Biochemist: The target is immunity protein 27 of a polymorphic toxin system from Sphingomonadales: MMDPLLPHEIELTGKWIALDGDVQGDAVCERIDYLTEILDVVQDHPQAGGWRRLFRDPADGRYWELTYPQAELHAGGPPALRWISDDEMKQEYGFSG

The starting binder is a nanobody: QVQLVESGGGLVQAGGSLRLSCAASGSVSSINIMGWYRQAPGKERELVAAILINAPGTYYADSVKGRFTISRDNAKNTVYLQMNSLKPEDTAVYYCAAIVGAGSYRYWGQGTQVTVSS

Folding the sequences together gives this model.
């Protein structure tokens, strides 16, 4: 069972790891998969489309952004999920929570 | 479990075109991203192009922008790479990849050879 987002968390950064000649996501990748299933999808980024996606945590109303910091190297993975401030959300998505 | 089968590789003269296909089977509903990598002899494997399956979004390496086009047919669980204006530098084994979930797992095809003669 995966943990929900905790009040002190601001960034989760997944990594791909080598395991027996294969590559798979670490525990953070798996947690991000779980979180993106339970967080509310708000919208895709106006310029980046689905490569940046805004979520809202229904438990406490915080906003989070799913990104792929190494997409240019790995075709999308591994993912990161980070808290996003009201100012950045307005700047990047034109949205004021 | 996802299986990927590439096709469409071959020998072509410089300036020519090829279209690669990658058909996905198995647990395809979980695929979020599909893409193409290539590895030339003596070089590192590099990302060529990628496409989001359930949202708008594509990516191209600078070396192929304007010449290659990635596309998808979700009804067939297939992605394509249209390669135009091929150069000898494009010679490589091309691998299809699929990313499941938010990026937790990556699956590979066996690769298809593309050879561009001058």
């Amino acid at each position: 069972m995966m943990d929900p987002l905790l009040p002190h968390e601001i960034e989760l950064t997944g990594k791909w790891i080598a395991l027996d000649g294969d590559v798979q996501g670490d525990a953070v990748c798996e947690r991000i998969d779980y979180l993106t299933e339970i967080l509310d999808v708000v919208q895709d980024h106006p310029q980046a489309g689905g490569w940046r996606r805004l979520f809202r945590d229904p438990a406490d109303g915080r906003y989070w952004e799913l990104t792929y910091p190494q997409a240019e190297l790995h075709a999308g993975g591994p993912p990161a999920l980070r808290w996003i401030s009201d100012d950045e959300m307005k700047q990047e998505y034109g949205f004021s929570g | 479990q996802v299986q990927l089968v590439e096709s469409g590789g071959g020998l072509v003269q410089a300036g020519g075109s090829l279209r690669l296909s990658c058909a996905a089977s198995g647990s395809v509903s979980s695929i979020n991203i599909m893409g193409w990598y290539r590895q030339a002899p003596g070089k590192e494997r590099e990302l060529v192009a990628a496409i989001l399956i359930n949202a708008p979004g594509t990516y191209y390496a600078d070396s192929v922008k304007g010449r290659f086009t990635i596309s998808r047919d979700n009804a067939k669980n297939t992605v394509y790479l249209q390669m135009n204006s091929l150069k000898p530098e494009d010679t490589a084994v091309y691998y299809c990849a699929a990313i499941v979930g938010a990026g937790s797992y990556r699956y590979w095809g066996q690769g298809t050879q593309v050879t561009v003669s001058s």

How does it sit on the target?

Structural biologist: With each chain numbered sequentially, CDR3 lies against target W16 and the helix carrying E30 and D33. Binder I33 and L52 meet target W51, while framework Y37 reaches the target's H74 loop. All structures and binding effects here are computed and await experimental confirmation.

Biochemist: What is your verdict on the binder substitutions I33L, T58L, Y59D and S104K together: help, hindrance or neither?

Structural biologist: A predicted hindrance. In the parent sequence, S104 hydrogen-bonds to target G25, C29 and D33, and Y59 rests on target E72, which aspartate might repel. The variant has no reliable pose, so no single substitution can be blamed.

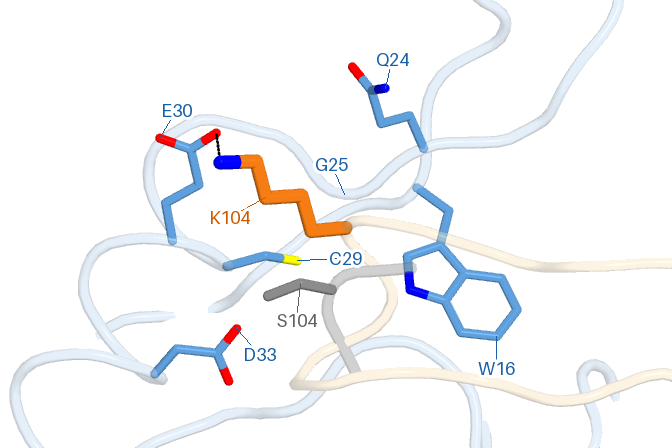
S104K (old side chain gray, new orange) beside target W16, G25, C29, E30 and D33 (blue). The close-ups each come from a single predicted structure, whose polar contacts are dashed; the text counts only contacts that most of the models share.

Biochemist: How do N32F, A55D, Y59K and R106H affect binding strength?

Structural biologist: Predicted strength decreases. Phenylalanine cannot keep N32's hydrogen bond to target Y68, and the side chains touching target E72 and W16 change too. Where the replacements settle is uncertain.

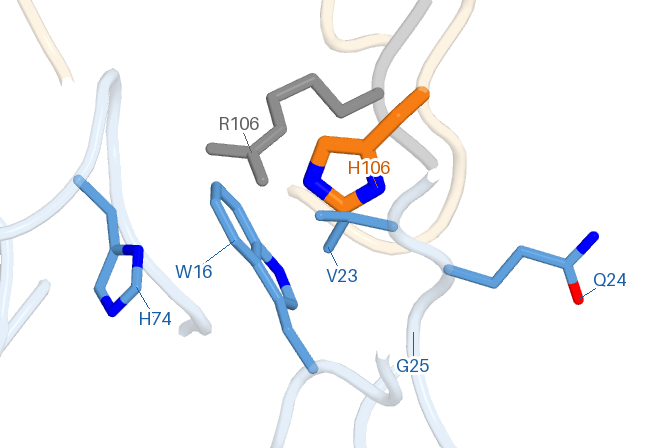
R106H with target W16, V23 and Q24.

Biochemist: After Y59F, A102N, G103K and R106L, how well does it bind?

Structural biologist: Probably less well, by prediction. The backbone of binder A102 and G103 hydrogen-bonds to target D33, Y68 and W16. Larger side chains may disturb that close approach, though this variant doesn't isolate them.

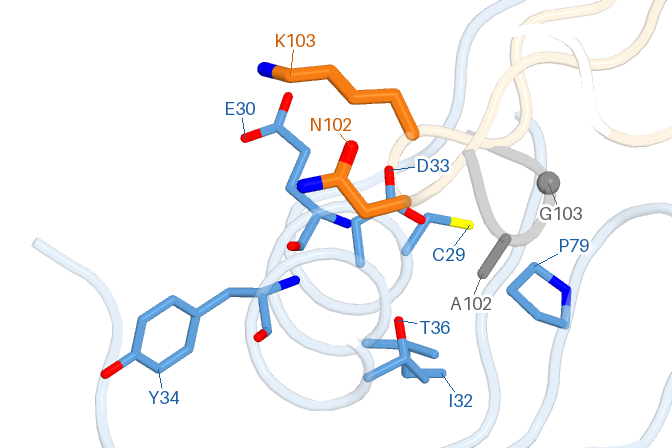
A102N and G103K, overlaid on the earlier pose, near target I32, D33 and P79.

Biochemist: Would R106I alone make binding worse or better?

Structural biologist: Better, in the model. Arginine lies against target W16; isoleucine keeps that contact and adds target Q24. A compact hydrophobic side chain plausibly suits the tryptophan ring. Elsewhere, binder Y37 gains target W16, and A50 and Y59 gain target W51, although some contacts go, including N32's bond to target Y68. R106I enters the parent sequence.

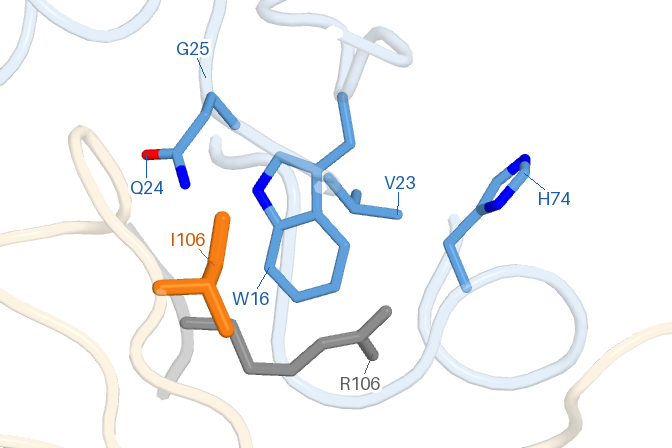
R106I with target W16, V23 and Q24.

Biochemist: Help me understand what G103P does to recognition.

Structural biologist: Predicted recognition suffers greatly. Binder G103 bonds to target W16 through its backbone. Proline restricts backbone angles and removes the amide hydrogen, so it may distort this part of CDR3.

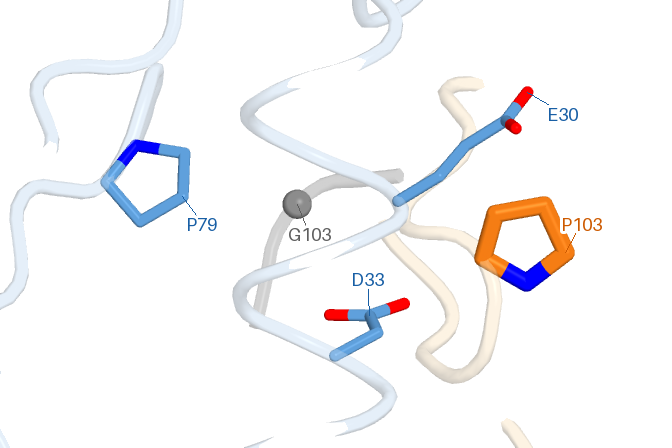
G103P, overlaid on the earlier pose, near target E30, D33 and P79.

Biochemist: Are I33P, L52Q, G103Y and S104E a help or a hindrance?

Structural biologist: A large predicted hindrance. Binder I33 and L52 both give target W51 hydrophobic cover, which is probably disrupted. Glutamate also brings negative charge to where S104 meets target E30 and D33. These effects can't be separated from losing the glycine.

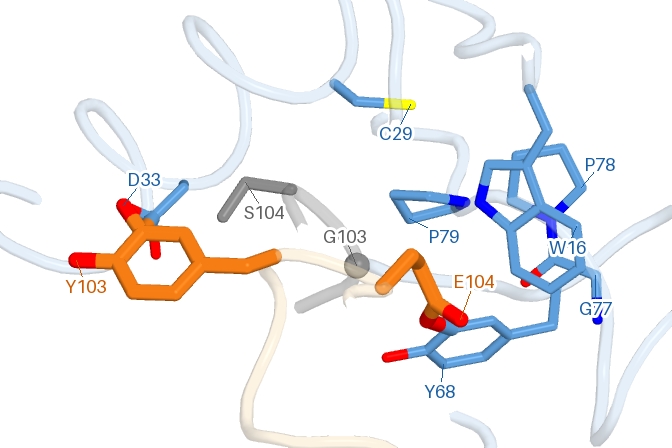
G103Y and S104E with target W16, C29, D33 and Y68.

Biochemist: What is the impact of A102S on binding strength?

Structural biologist: Computed strength decreases. The alanine nestles against target L66 and P79 while its backbone bonds to target D33 and Y68. A hydroxyl may be poorly satisfied among those nonpolar neighbours, though serine's placement is unresolved.

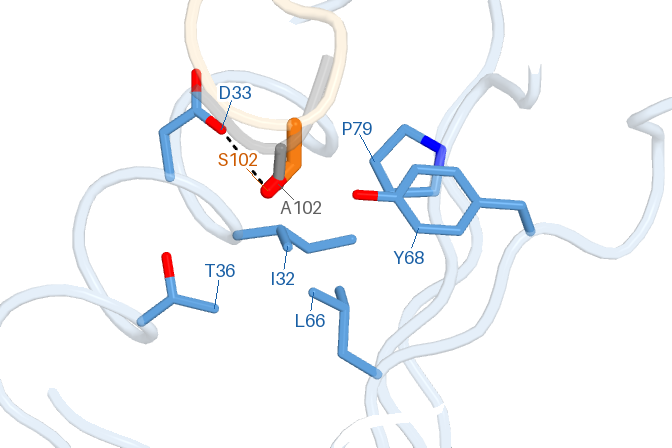
A102S with target D33, L66, Y68 and P79.

Biochemist: How well does it bind after L52P?

Structural biologist: Far less well, the prediction suggests. This CDR2 leucine covers target G50 and W51. Proline lacks its reach and could bend the binder's backbone as well.

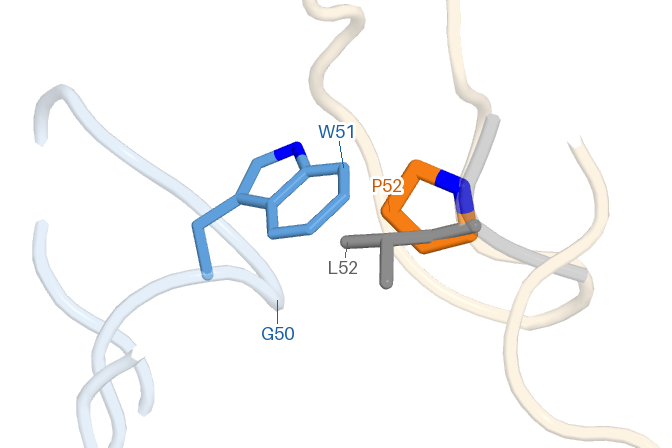
L52P with target G50 and W51.

Biochemist: Would L52F, I99V, G101L and I106R make it better or worse?

Structural biologist: Worse, as modelled. Restoring arginine undoes the favorable isoleucine against target W16 and Q24, which probably contributes. Without a dependable pose, the roles of the other substitutions stay open.

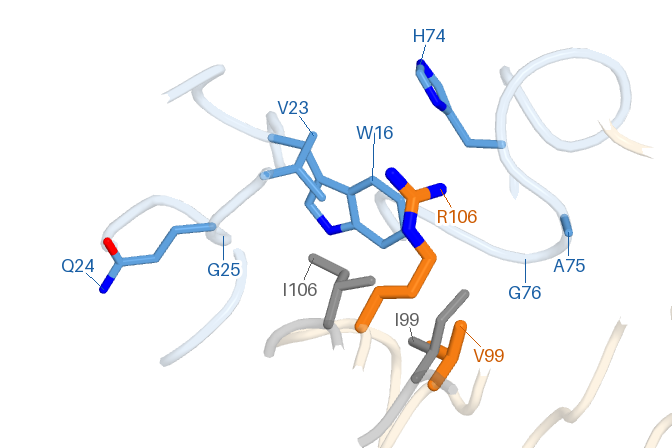
I106R and I99V with target W16, Q24 and H74.

Biochemist: I wonder how I33W, G57M, A102K and Y105S affect recognition.

Structural biologist: It suffers badly in the prediction. Lysine may not fit A102's niche by target L66 and P79, and serine removes the ring that touches target Q24. Binder position 33, against target W51 and Y68, changes simultaneously, so the cause is uncertain.

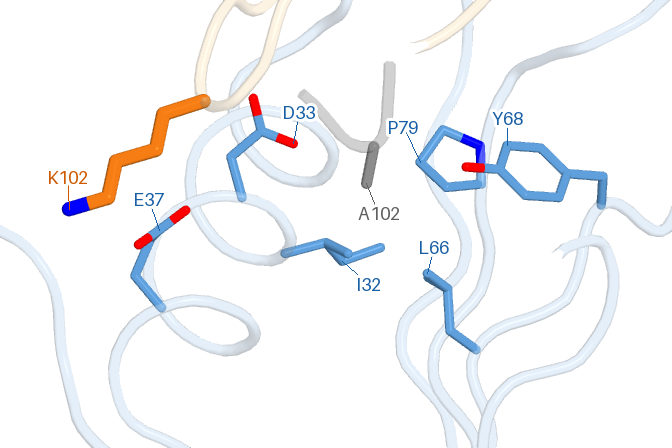
A102K, overlaid on the earlier pose, near target D33, L66, Y68 and P79.

Biochemist: What is your verdict on A102P?

Structural biologist: A hindrance to predicted binding. Proline is nonpolar, but binder A102 also uses its backbone to engage target D33 and Y68. I infer that the ring compromises that hydrogen bonding.

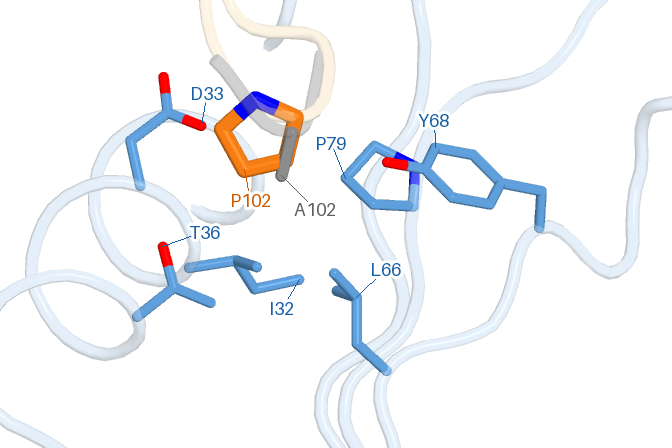
A102P with target D33, L66, Y68 and P79.

Biochemist: What does G103E do to binding strength?

Structural biologist: Expected strength falls sharply. As with proline, the backbone bond to target W16 is at stake. Such different replacements faring alike suggests a need for glycine's small size or flexibility.

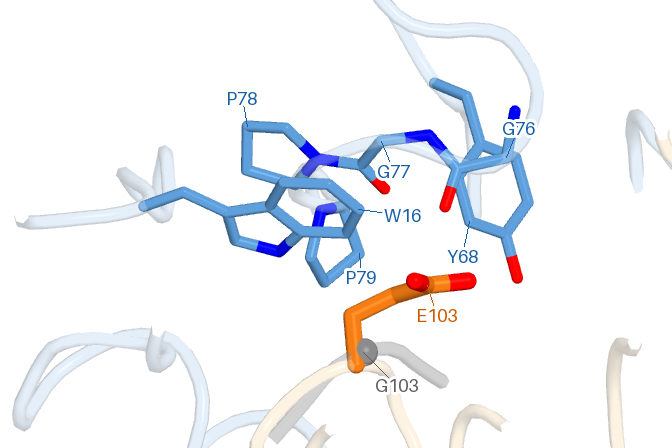
G103E with target W16, Y68 and P79.

Biochemist: And how does it bind after L52S?

Structural biologist: Much less well, by prediction. Serine is small and polar, a poor stand-in for leucine against target G50 and W51. Since it imposes none of proline's constraints, lost hydrophobic contact could explain both results.

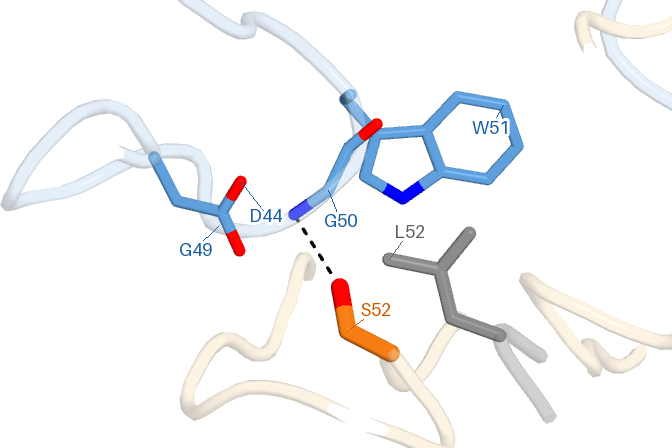
L52S with target G49, G50 and W51.

Biochemist: Would I33Y, L52F, I99D and S104G be worse or better?

Structural biologist: Far worse, as computed. Aspartate puts a charge where binder I99 touches target W16, and glycine removes the side chain that meets target E30 and D33. Either could matter, as could the new rings near target W51.

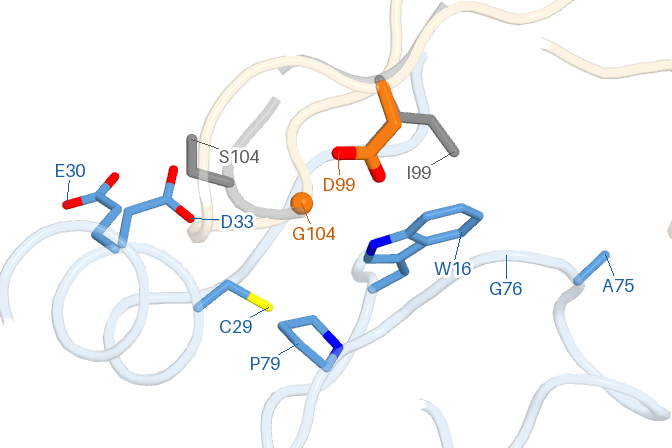
S104G and I99D, overlaid on the earlier pose, near target W16, E30 and D33.

Biochemist: Can you explain the effect of S104T on recognition?

Structural biologist: Modelled recognition suffers. The serine sits against target E30 and hydrogen-bonds to target D33. Threonine retains a hydroxyl, so the contacts don't readily explain this; branching close to the backbone may be awkward.

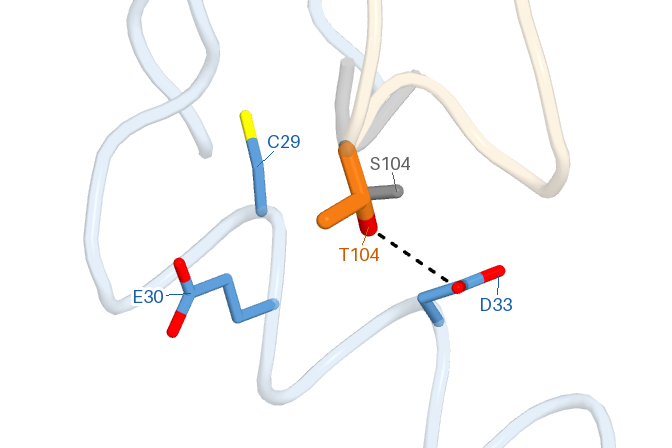
S104T with target C29, E30 and D33.

Biochemist: Is Y59R a help, a hindrance or neither?

Structural biologist: A large predicted help. Tyrosine touches target W51 and A71. Arginine keeps W51, reaches target Q70 and hydrogen-bonds to the backbone of target Y68. Its long stem and donor-rich tip seem to supply packing and polar anchoring together. Binder W108 also gains target W16, while Y37 loses its bond to target A75 and A102 its contact with target P79. The parent sequence now includes Y59R.

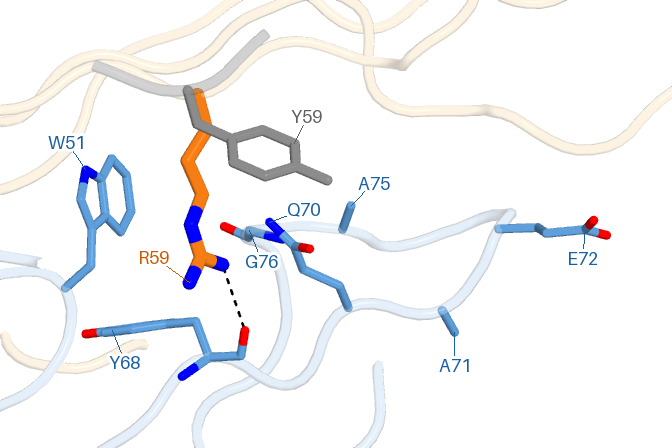
Y59R with target W51, Y68, Q70 and A71.

Biochemist: What is the impact of I33W, I51F, I99V and S104K on binding strength?

Structural biologist: Predicted strength increases. Binder W33 keeps target W51 and Y68 and adds W16 and G77, spanning both target tryptophans. K104 hydrogen-bonds to the backbone of target G25 and lies along C29, E30 and D33, an acidic patch that should suit lysine. V99 still touches target W16, and F51, like the isoleucine, only grazes target W51. Binder G103 gains backbone bonds to target W16 and D33, while Y105 leaves target Q24.

All four substitutions join the parent sequence, with none individually credited. I33W, I99V and S104K also appear in losing combinations, so a poor group result needn't condemn each member.

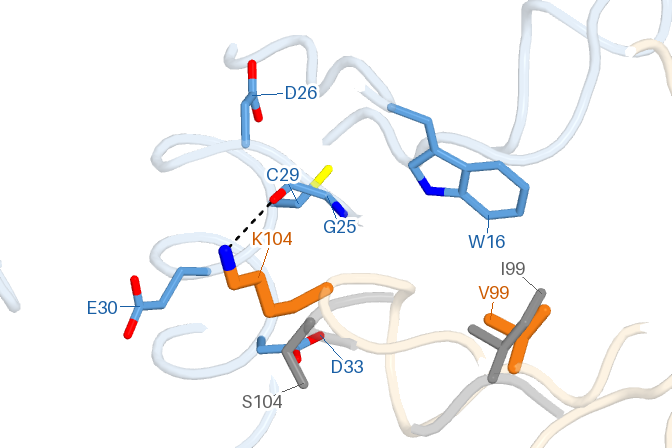
S104K and I99V with target W16, G25, E30 and D33.

Biochemist: After A50S, how well does it bind?

Structural biologist: Far less well, according to the model. Binder A50 sets its methyl against target W51. A hydroxyl there may be buried without a partner, though the variant cannot be placed with confidence.

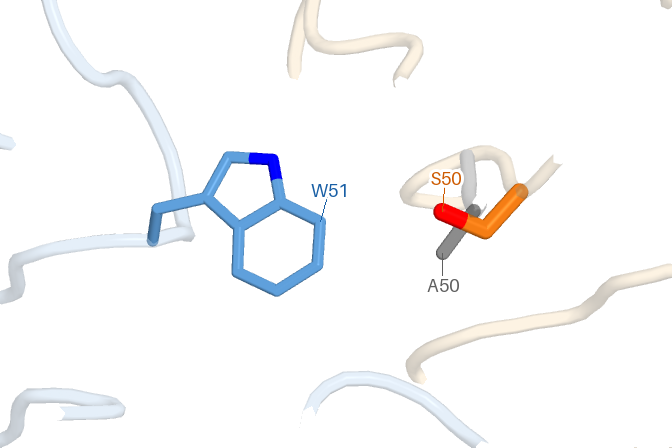
A50S with target W51.

Biochemist: Hypothetically, would A50F be worse or better?

Structural biologist: Far worse, in the prediction. Phenylalanine keeps target W51 and adds G76, but binder R59, G103 and K104 lose hydrogen bonds to target Y68, D33 and G25, respectively. The bulky ring appears to shift the partners, gaining local contact at the expense of bonds elsewhere.

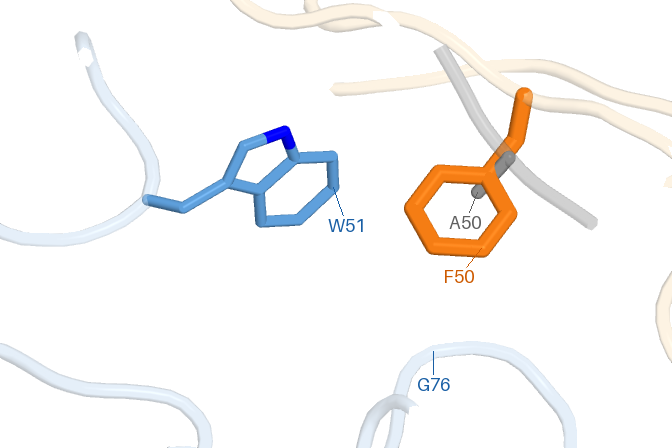
A50F with target W51 and G76.

Biochemist: Which design comes out best overall?

Structural biologist: The one carrying I33W, I51F, Y59R, I99V, S104K and R106I. Its interface is confidently modelled, and it is predicted to bind far better than the starting design. Its sequence is: QVQLVESGGGLVQAGGSLRLSCAASGSVSSINWMGWYRQAPGKERELVAAFLINAPGTRYADSVKGRFTISRDNAKNTVYLQMNSLKPEDTAVYYCAAVVGAGKYIYWGQGTQVTVSS

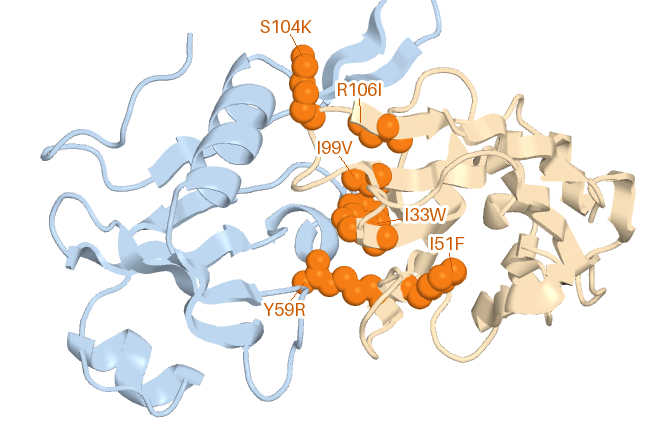
The final complex, with the target pale blue, the binder pale orange and side chains that differ from the start as orange spheres.

Biochemist: So what does this target want from a binder?

Structural biologist: The predictions favor hydrophobic cover for its two tryptophans. Binder Y37, V99, I106 and W108 surround target W16, binder A50 and L52 meet target W51, and W33 bridges them. Polar anchors complete the site: R59 to the backbone of target Y68, and K104 to target G25 beside the acidic helix. Isoleucine at 106 and arginine at 59 have individual support, whereas W33 and K104 are supported only as part of a group.

They also favor keeping the binder small where it approaches closely, with alanine at 50 and 102 and glycine at 103. The substitutions to avoid are serine at 50, 52 or 102, proline at 52, 102 or 103, glutamate at 103, threonine at 104 and a bulky ring at 50.